The starting design was a nanobody directed against an ACB (acyl-CoA-binding) domain-containing protein.

Target sequence: MSLEQRFEDAAERVKTLTKRPTDLELLELYALFKQATVGDVNTGRPGMFDLKGKAKWDMWNNKKGTSKEEAMEAYIKLVDKLLEMYKDEEEEEE

Starting nanobody: QVQLQESGGGLEQPGGSLRLSCATSGVSSNFLEIGWYRQAPGKQRELVATFIIGDIKFYADFVEGRFTISRDNAKNTVYLQMNGLRPEDTAVYYCHAELFKRKRSSSLDYWGQGTQVTVSS

Predicted structure:
Amino acid sequence: MSLEQRFEDAAERVKTLTKRPTDLELLELYALFKQATVGDVNTGRPGMFDLKGKAKWDMWNNKKGTSKEEAMEAYIKLVDKLLEMYKDEEEEEE
Amino acid sequence: QVQLQESGGGLEQPGGSLRLSCATSGVSSNFLEIGWYRQAPGKQRELVATFIIGDIKFYADFVEGRFTISRDNAKNTVYLQMNGLRPEDTAVYYCHAELFKRKRSSSLDYWGQGTQVTVSS
Repeated sequence: MSLEQRFEDAAERVKTLTKRPTDLELLELYALFKQATVGDVNTGRPGMFDLKGKAKWDMWNNKKGTSKEEAMEAYIKLVDKLLEMYKDEEEEEE
Repeated sequence: QVQLQESGGGLEQPGGSLRLSCATSGVSSNFLEIGWYRQAPGKQRELVATFIIGDIKFYADFVEGRFTISRDNAKNTVYLQMNGLRPEDTAVYYCHAELFKRKRSSSLDYWGQGTQVTVSS
């Protein structure tokens, strides 16, 4: 599979997570996806009271300068990591 | 070809409820994000609630459990149930989608025209 195909596959596979990732993990996934599909941040930073919008924007901005190919690889690795991590946690239900 | 049309806004009393709808058309099923932003007069647009990374709900802190995002894929519609409305919730509410286009590995942003929500003081 090409890098683009592996990236698209990871974007579908991440939807199979059985537990909600932390907000930080969600923002990292979002940021890498935006860097991979758009490139460097191309919007203005949200206002001071939009804490969640700022967090999304800041995480994407932190990827500035990362190539689309590098962002795709990092996204795939993160999806694989999260799927494995949360697969192991499903046995600890209370 | 992609269209987002909001409805359900209006005038309400503090503590009241409204349900906003965002009808989608011309859309594949590959949303990176679909949800709601708002913009009050003189302020920048801010996140309210969204489905992120597929169907994971992501809320702004100011929502404080008062709003619930949901969707009906059979109707291609995303909803925002707004309860416990406050005067500071007065804003234009916008539907927003980020779509991932398969085979091109690219994403595009779409915004609706907005629906006014006014909560009397």

Residues are numbered sequentially along each chain, not by an antibody scheme. All structures were computed and the effect of each change was inferred from them; nothing was measured.

The nanobody lay across a largely helical surface. Its CDR1 residue L32 rested on target Y30, F33 and K34, while E33 formed a salt bridge with target K56. CDR2 covered a patch around target P21 and L26, CDR3 reached target E8, K34 and T37, and the framework met target G47, D50, K52 and K56. Each mutant was built on the best design so far, the incumbent, and compared with it.

## Mutant 1: positions 56, 58 and 59

I56→E, F58→Y and Y59→Q altered CDR2. I56 had touched target R20, P21 and L26, F58 had lain against target D23, L27, K52 and K56, and Y59 had made a backbone hydrogen bond to target K52. Under these replacements, predicted affinity went down sharply. No reliable binding geometry emerged, although placing a charge beside nonpolar target P21 and L26 was a plausible liability.

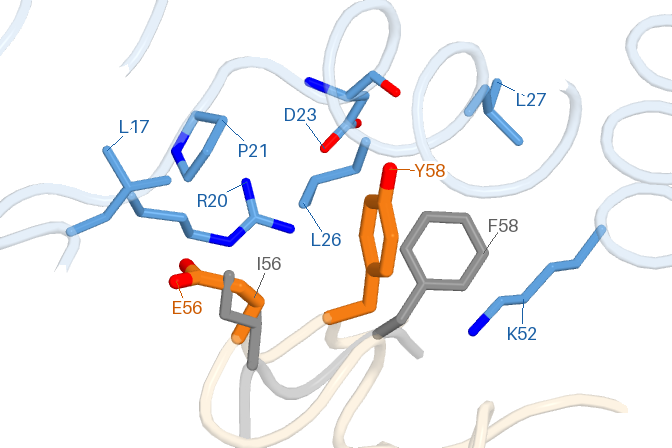
F58→Y and I56→E near target R20, P21, L26 and K52, with old side chains gray, new ones orange and target residues blue. Each close-up shows one of several predicted models, with close polar atoms joined by dashes; a bond that most other predictions lack is treated as absent in the text.

## Mutant 2: positions 56, 100 and 105

I56→F, again beside target P21 and L26, was combined with F100→Y and S105→K in CDR3. F100 had contacted target F7, E8, F33 and T37, and S105 had hydrogen-bonded to target E8. Predicted binding rose greatly, and this mutant became the incumbent. F56 extended to target L17, Y100 gave up target F7 but hydrogen-bonded to E8, and K105 formed a salt bridge with target E4. Broader nonpolar contact and complementary polar groups could both have contributed.

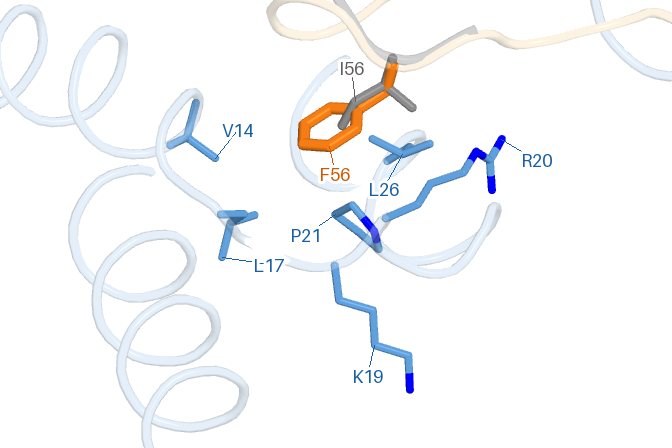
I56→F beside target L17, R20, P21 and L26.

## Mutant 3: positions 31, 52 and 58

F31→I changed a residue without a persistent contact, I52→Y one resting on target L26 and Y30, and F58→D removed the ring between target L27 and K52. The combination appeared strongly unfavorable to predicted binding. The complex could not be modelled with confidence, so the contacts offered no explanation.

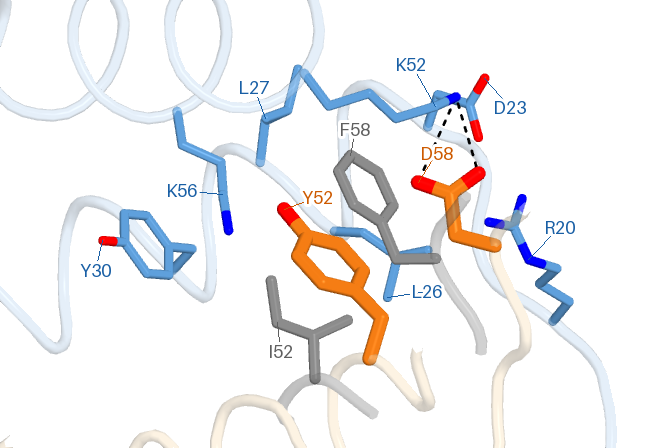
F58→D and I52→Y near target L26, L27, Y30 and K52.

## Mutant 4: positions 52, 56 and 58

I52→F, F56→E and F58→D changed the CDR2 residues covering target L17, P21, L26, L27 and Y30. Computed affinity fell steeply. F52 added contact with target K56, and D58 formed salt bridges with target R20 and K52, but E56 no longer reached target L17, and framework hydrogen bonds to target G47 and D50 disappeared. Exposed ion pairs probably could not repay the lost aromatic surface.

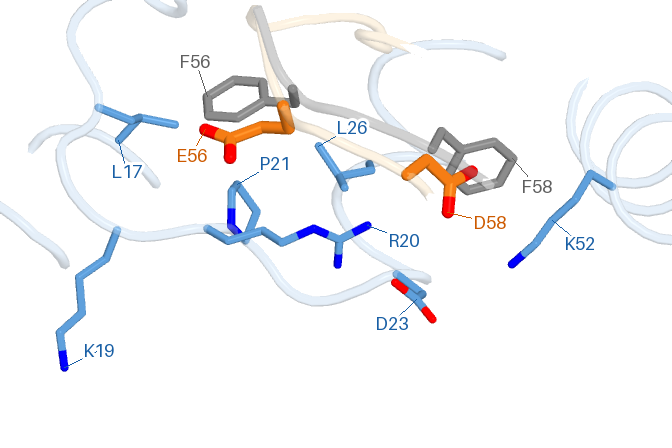
F56→E and F58→D near target L17, R20, L26 and K52.

## Mutant 5: positions 53, 57 and 58

I53→M changed a residue nestled among target V14, L26, L29 and Y30. K57→P changed one whose backbone bonded to target R20, and F58→I removed the ring beside target L27 and K52. Predicted binding stayed about level, and the incumbent was retained. M53 shifted toward target F33, P57 preserved the backbone bond, and I58 touched only target K52. A nonpolar substitute at 58 thus seemed tolerable, at least in this combination.

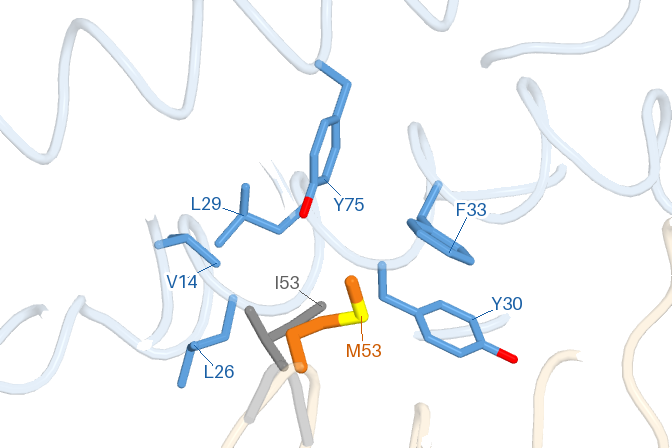
I53→M among target V14, L26, L29, Y30 and F33.

## Mutant 6: positions 98, 100 and 105

E98→V, Y100→R and K105→M altered CDR3. E98 had bonded to target Y30 and K34, Y100 to target E8, and K105 to target E4. The set appeared unfavorable to modelled binding. V98 scarcely reached target K34, and M105 exchanged a salt bridge for contacts including target F7 and M72. R100 paired with target E8 and E12 but left T37 and approached K15, where repulsion may have offset its gains.

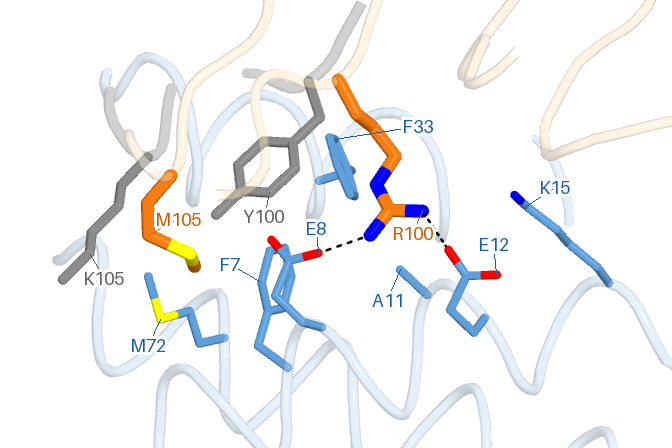
Y100→R and K105→M near target F7, E8, E12, K15 and M72.

## Mutant 7: position 56

F56→D alone replaced the ring covering target L17, R20, P21 and L26. Under this replacement, predicted affinity went down sharply. D56 retained contact with target R20 and L26 but formed no salt bridge. A short, charged side chain is costly to strip of water and probably covered this largely nonpolar patch poorly.

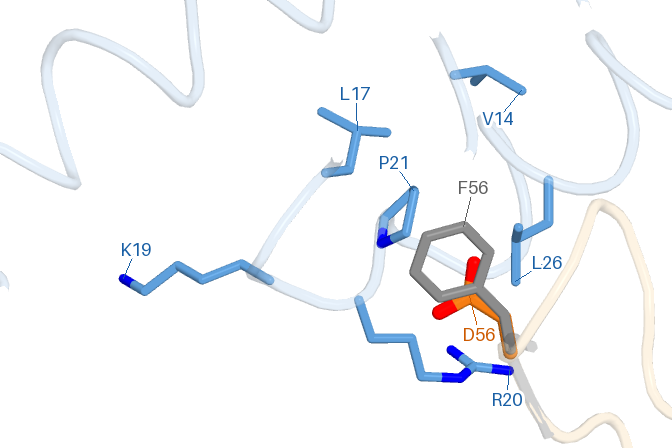
F56→D beside target L17, R20, P21 and L26.

## Mutant 8: positions 29, 53 and 98

S29→G removed a glancing contact with target K15, I53→L reshaped the side chain beside target V14, L26, L29 and Y30, and E98→V removed the carboxylate bonded to target Y30 and K34. Computed binding held roughly steady, leaving the incumbent in place. L53 kept only target L26 and L29, while binder N30 and S107 gained hydrogen bonds to target E12 and T37, respectively. Either these compensated, or the bonds of E98 mattered little.

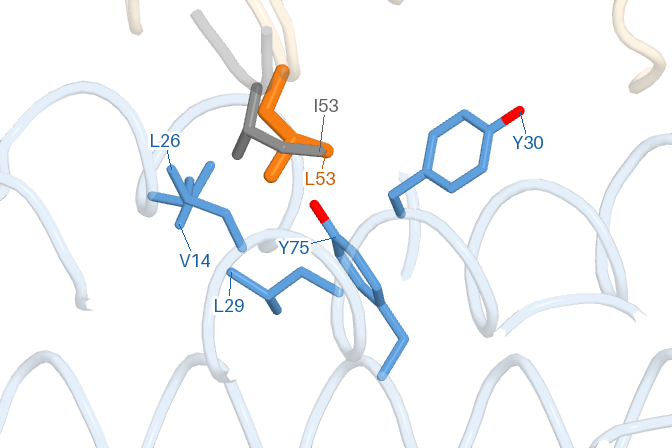
I53→L among target V14, L26, L29 and Y30.

## Mutant 9: position 33

E33→L removed the CDR1 carboxylate paired with target K56. This replacement appeared unfavorable to predicted binding. L33 lay against target Y30 and K56, while several CDR2 contacts lapsed. Nonpolar contact was apparently a poor substitute for balancing the lysine's charge.

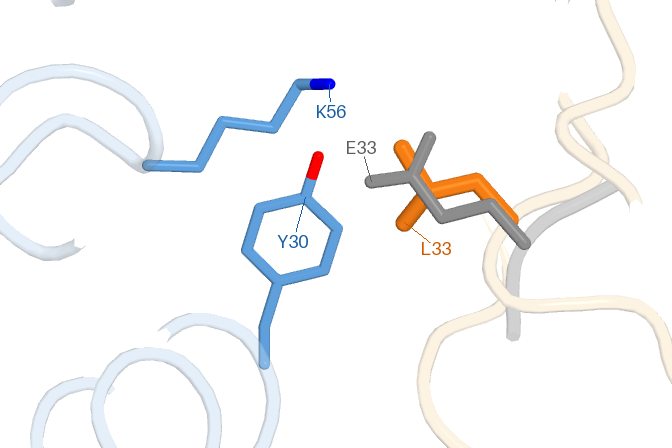
E33→L beside target Y30 and K56.

## Mutant 10: positions 52, 56 and 106

I52→P and F56→V shortened the side chains flanking target L26, and S106→R enlarged one that had grazed target T37. Modelled affinity fell steeply, and the binder's placement became uncertain. Proline may have distorted CDR2, and valine offered less surface than phenylalanine, but neither effect was isolated.

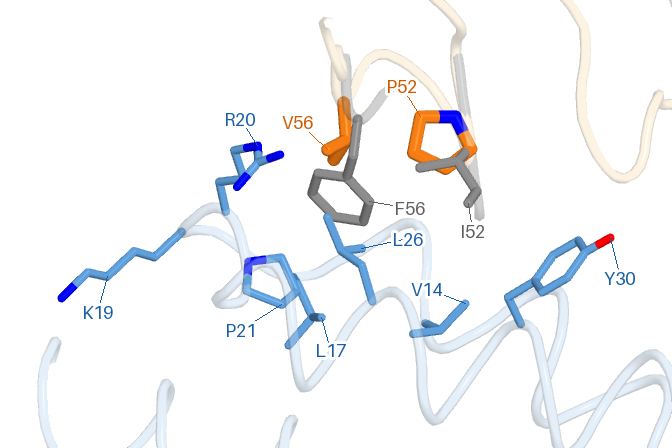
F56→V and I52→P near target L17, P21, L26 and Y30, with the mutant laid onto the earlier design's pose.

## Mutant 11: position 56

F56→M exchanged the ring on target L17, R20, P21 and L26 for a flexible nonpolar chain. Predicted binding dropped. M56 touched the same residues, so its contacts did not explain the decline, although a few were lost elsewhere. A flat, rigid ring may simply have fitted the patch more closely.

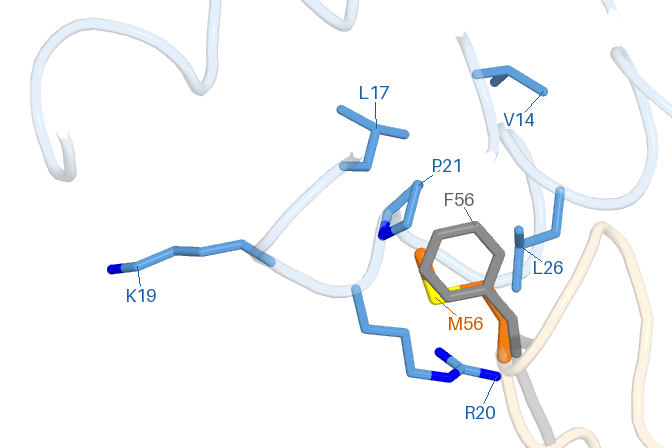
F56→M beside target L17, R20, P21 and L26.

## Mutant 12: positions 33, 100 and 102

E33→W, Y100→V and R102→L each removed a polar partner: E33 had paired with target K56, and Y100 and R102 had bonded to target E8. Together they appeared unfavorable to computed binding. W33 met target Y30 and K56, V100 retained target F33 and T37, and L102 touched target F7, E8 and F33. Binder E98 picked up target K56, but the added nonpolar contact probably did not offset the lost bonds.

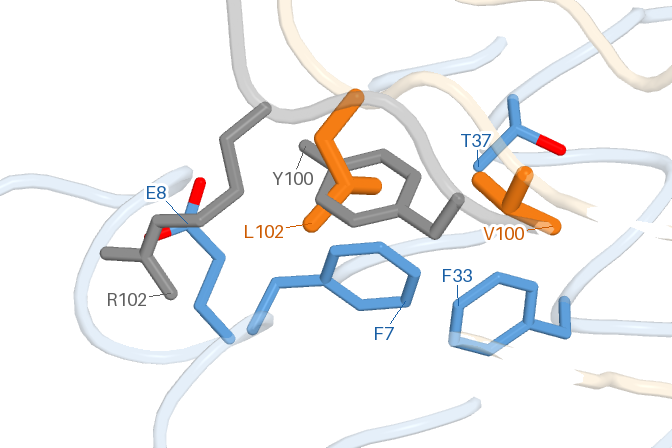
Y100→V and R102→L near target F7, E8, F33 and T37.

## Mutant 13: positions 32, 100 and 107

L32→Y enlarged the residue on target Y30, F33 and K34. Y100→R replaced the ring bonded to target E8, and S107→T altered a hydrogen-bond partner of target T37. Predicted affinity went down sharply. Y32 and R100 each retained only target F33, T107 made no lasting contact, and binder R102 lost its salt bridge to target E8. The bulkier residues may have unseated CDR1 and CDR3.

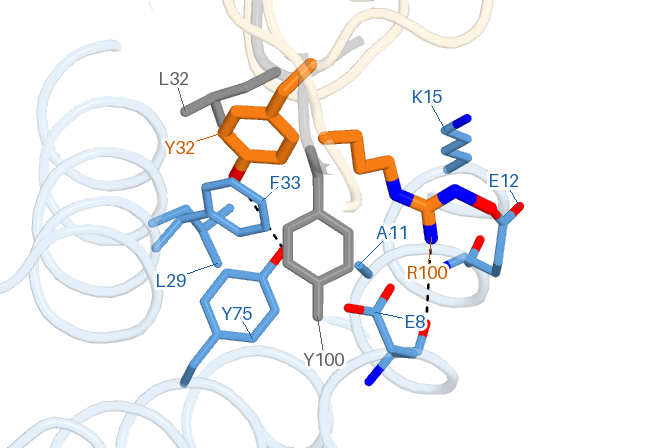
Y100→R and L32→Y near target E8, E12, K15 and F33.

## Mutant 14: position 30

N30→I changed a CDR1 residue that had only brushed target E12 and K15. Modelled binding rose, and this mutant became the incumbent. I30 settled against target E8, A11, E12 and F33, and neighboring S29 gained a hydrogen bond to target E12. The branched side chain probably filled unused space over target A11 and F33, showing how a surface edged with acids can still suit a hydrophobic residue.

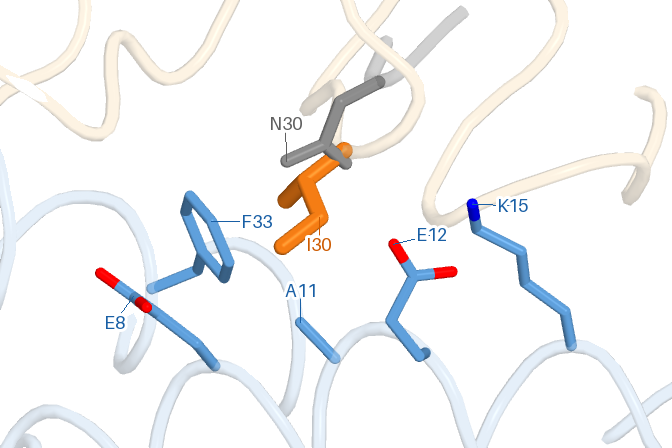
N30→I beside target E8, A11, E12 and F33.

## Mutant 15: positions 57, 100 and 105

K57→D, Y100→R and K105→R changed, respectively, a backbone partner of target R20, the ring on target E8, F33 and T37, and a lysine touching target E4. The combination appeared unfavorable to predicted binding. D57 and R100 gained salt bridges to target R20 and E12, but R105 lost steady contact and binder S29 lost its hydrogen bonds. R100 again sat near target K15, suggesting that arginine suited this mixed-charge site poorly.

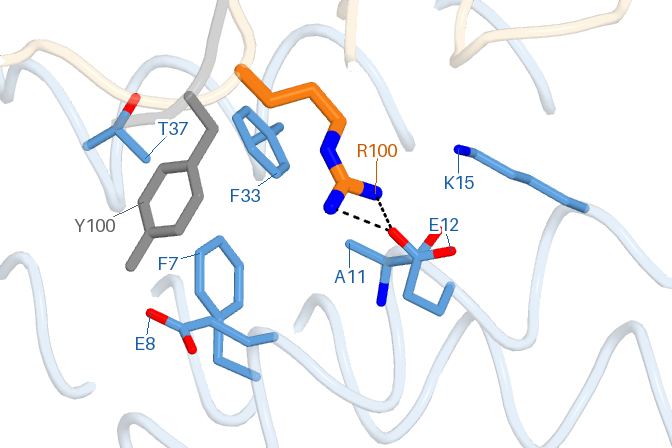
Y100→R near target E8, E12, K15, F33 and T37.

## Mutant 16: positions 58, 100 and 106

F58→S and Y100→N removed the rings beside target L27 and F33, respectively, and S106→M lengthened a residue marginally touching target T37. Computed affinity fell steeply. The binder shifted, with S58 hydrogen-bonding to target K52, N100 to target T37, and M106 only skimming the surface. Small polar residues probably could not replace the broad contact of the rings.

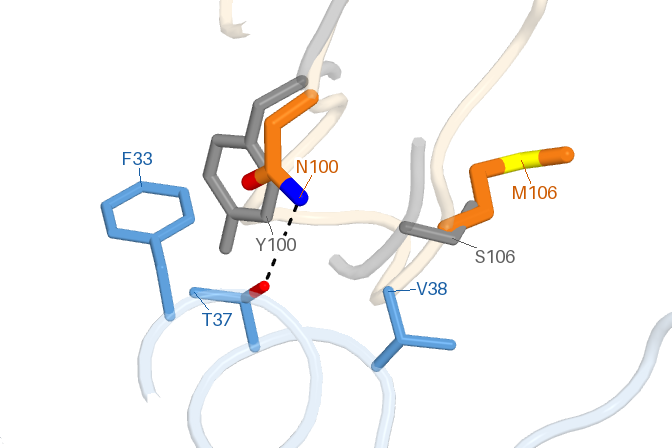
Y100→N and S106→M near target F33, T37 and V38, with the old binder laid onto the new pose.

## Mutant 17: positions 33, 53 and 100

E33→Q neutralized the partner of target K56, I53→P changed the residue on target V14, L29 and Y30, and Y100→H replaced the ring bonded to target E8. Predicted binding dropped greatly. With all three loops altered and no dependable model of the complex, the cause could not be assigned.

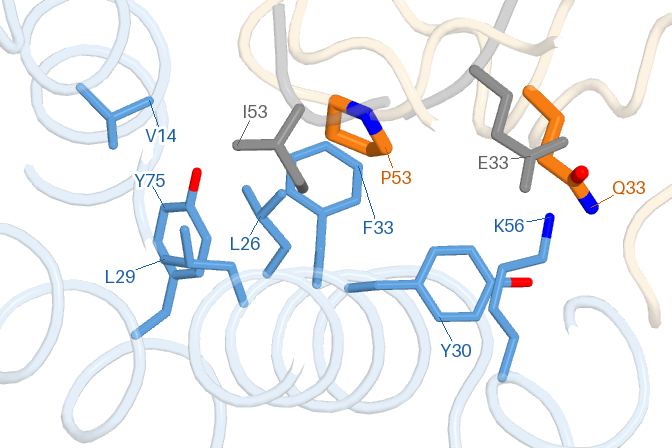
I53→P and E33→Q near target V14, L29, Y30 and K56.

## Mutant 18: positions 33, 54 and 102

E33→R reversed the charge facing target K56, G54→V added bulk where glycine had grazed target K15, and R102→M removed the partner of target E8 and E12. The set appeared strongly unfavorable to modelled binding. No convincing arrangement was found, though repulsion at target K56 and the lost ion pairs were plausible causes.

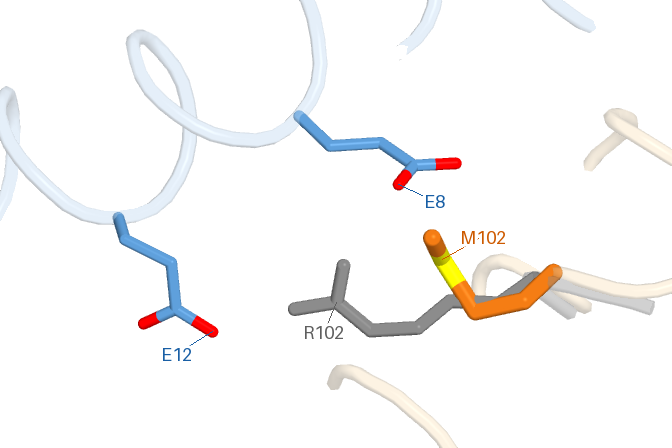
R102→M near target E8 and E12, with the mutant laid onto the earlier design's pose.

## Mutant 19: positions 52, 59 and 107

I52→M changed the residue on target L26 and Y30, Y59→Q a backbone partner of target K52, and S107→V a residue hydrogen-bonded to target T37. Predicted affinity went up, and this mutant became the incumbent. M52 spanned target Y30 and K56, V107 rested on target F33 and T37, and Q59 hardly reached the target. Binder E98 gained a salt bridge to target K56, while D61 lost one to target K52. Added nonpolar contact may have outweighed the losses, though no single replacement could be credited.

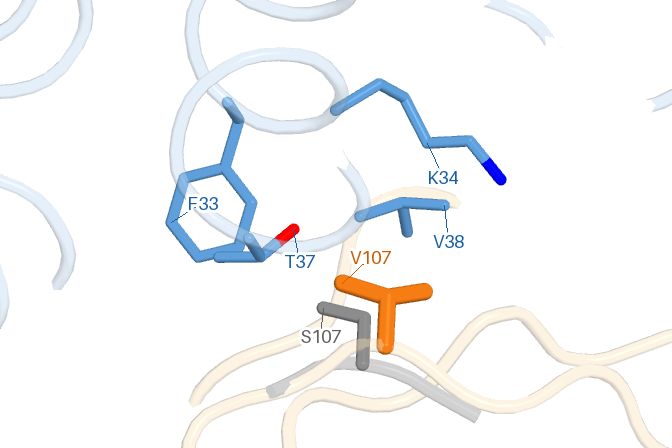
S107→V beside target F33, K34, T37 and V38.

## The resulting design

The best design overall was mutant 19, carrying N30→I, I52→M, I56→F, Y59→Q, F100→Y, S105→K and S107→V. It was predicted to bind far better than the starting nanobody, with a confidently modelled interface.

Final sequence: QVQLQESGGGLEQPGGSLRLSCATSGVSSIFLEIGWYRQAPGKQRELVATFMIGDFKFQADFVEGRFTISRDNAKNTVYLQMNGLRPEDTAVYYCHAELYKRKRKSVLDYWGQGTQVTVSS

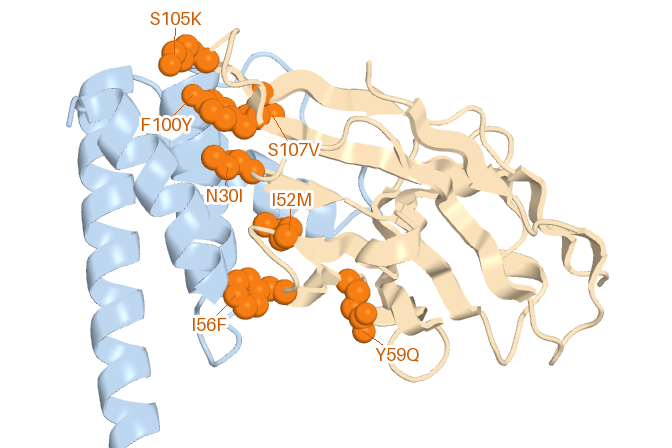
The whole final complex, with the target pale blue, the binder pale orange and side chains that differ from the start as orange spheres.

The predictions favored nonpolar coverage flanked by matched charges. The clearest evidence came from single replacements: phenylalanine at binder position 56 over target L17, P21 and L26, isoleucine at 30 over target A11 and F33, and glutamate at 33 opposite target K56.

Combined replacements suggested, less firmly, keeping leucine at 32, aliphatic residues at 52 and 53, a nonpolar residue at 58, and tyrosine at 100 to cover target F33 while bonding to E8. The best design also set R102 and K105 against target E8, E12 and E4, and V107 against target F33 and T37.

The predictions argued against acidic residues at 56 and loss of the acid at 33. Small polar residues at 58, arginine at 100 and proline at 52 or 53 appeared only in combinations that fared worse, and new salt bridges did not rescue mutants that had given up an aromatic contact at 56 or 100.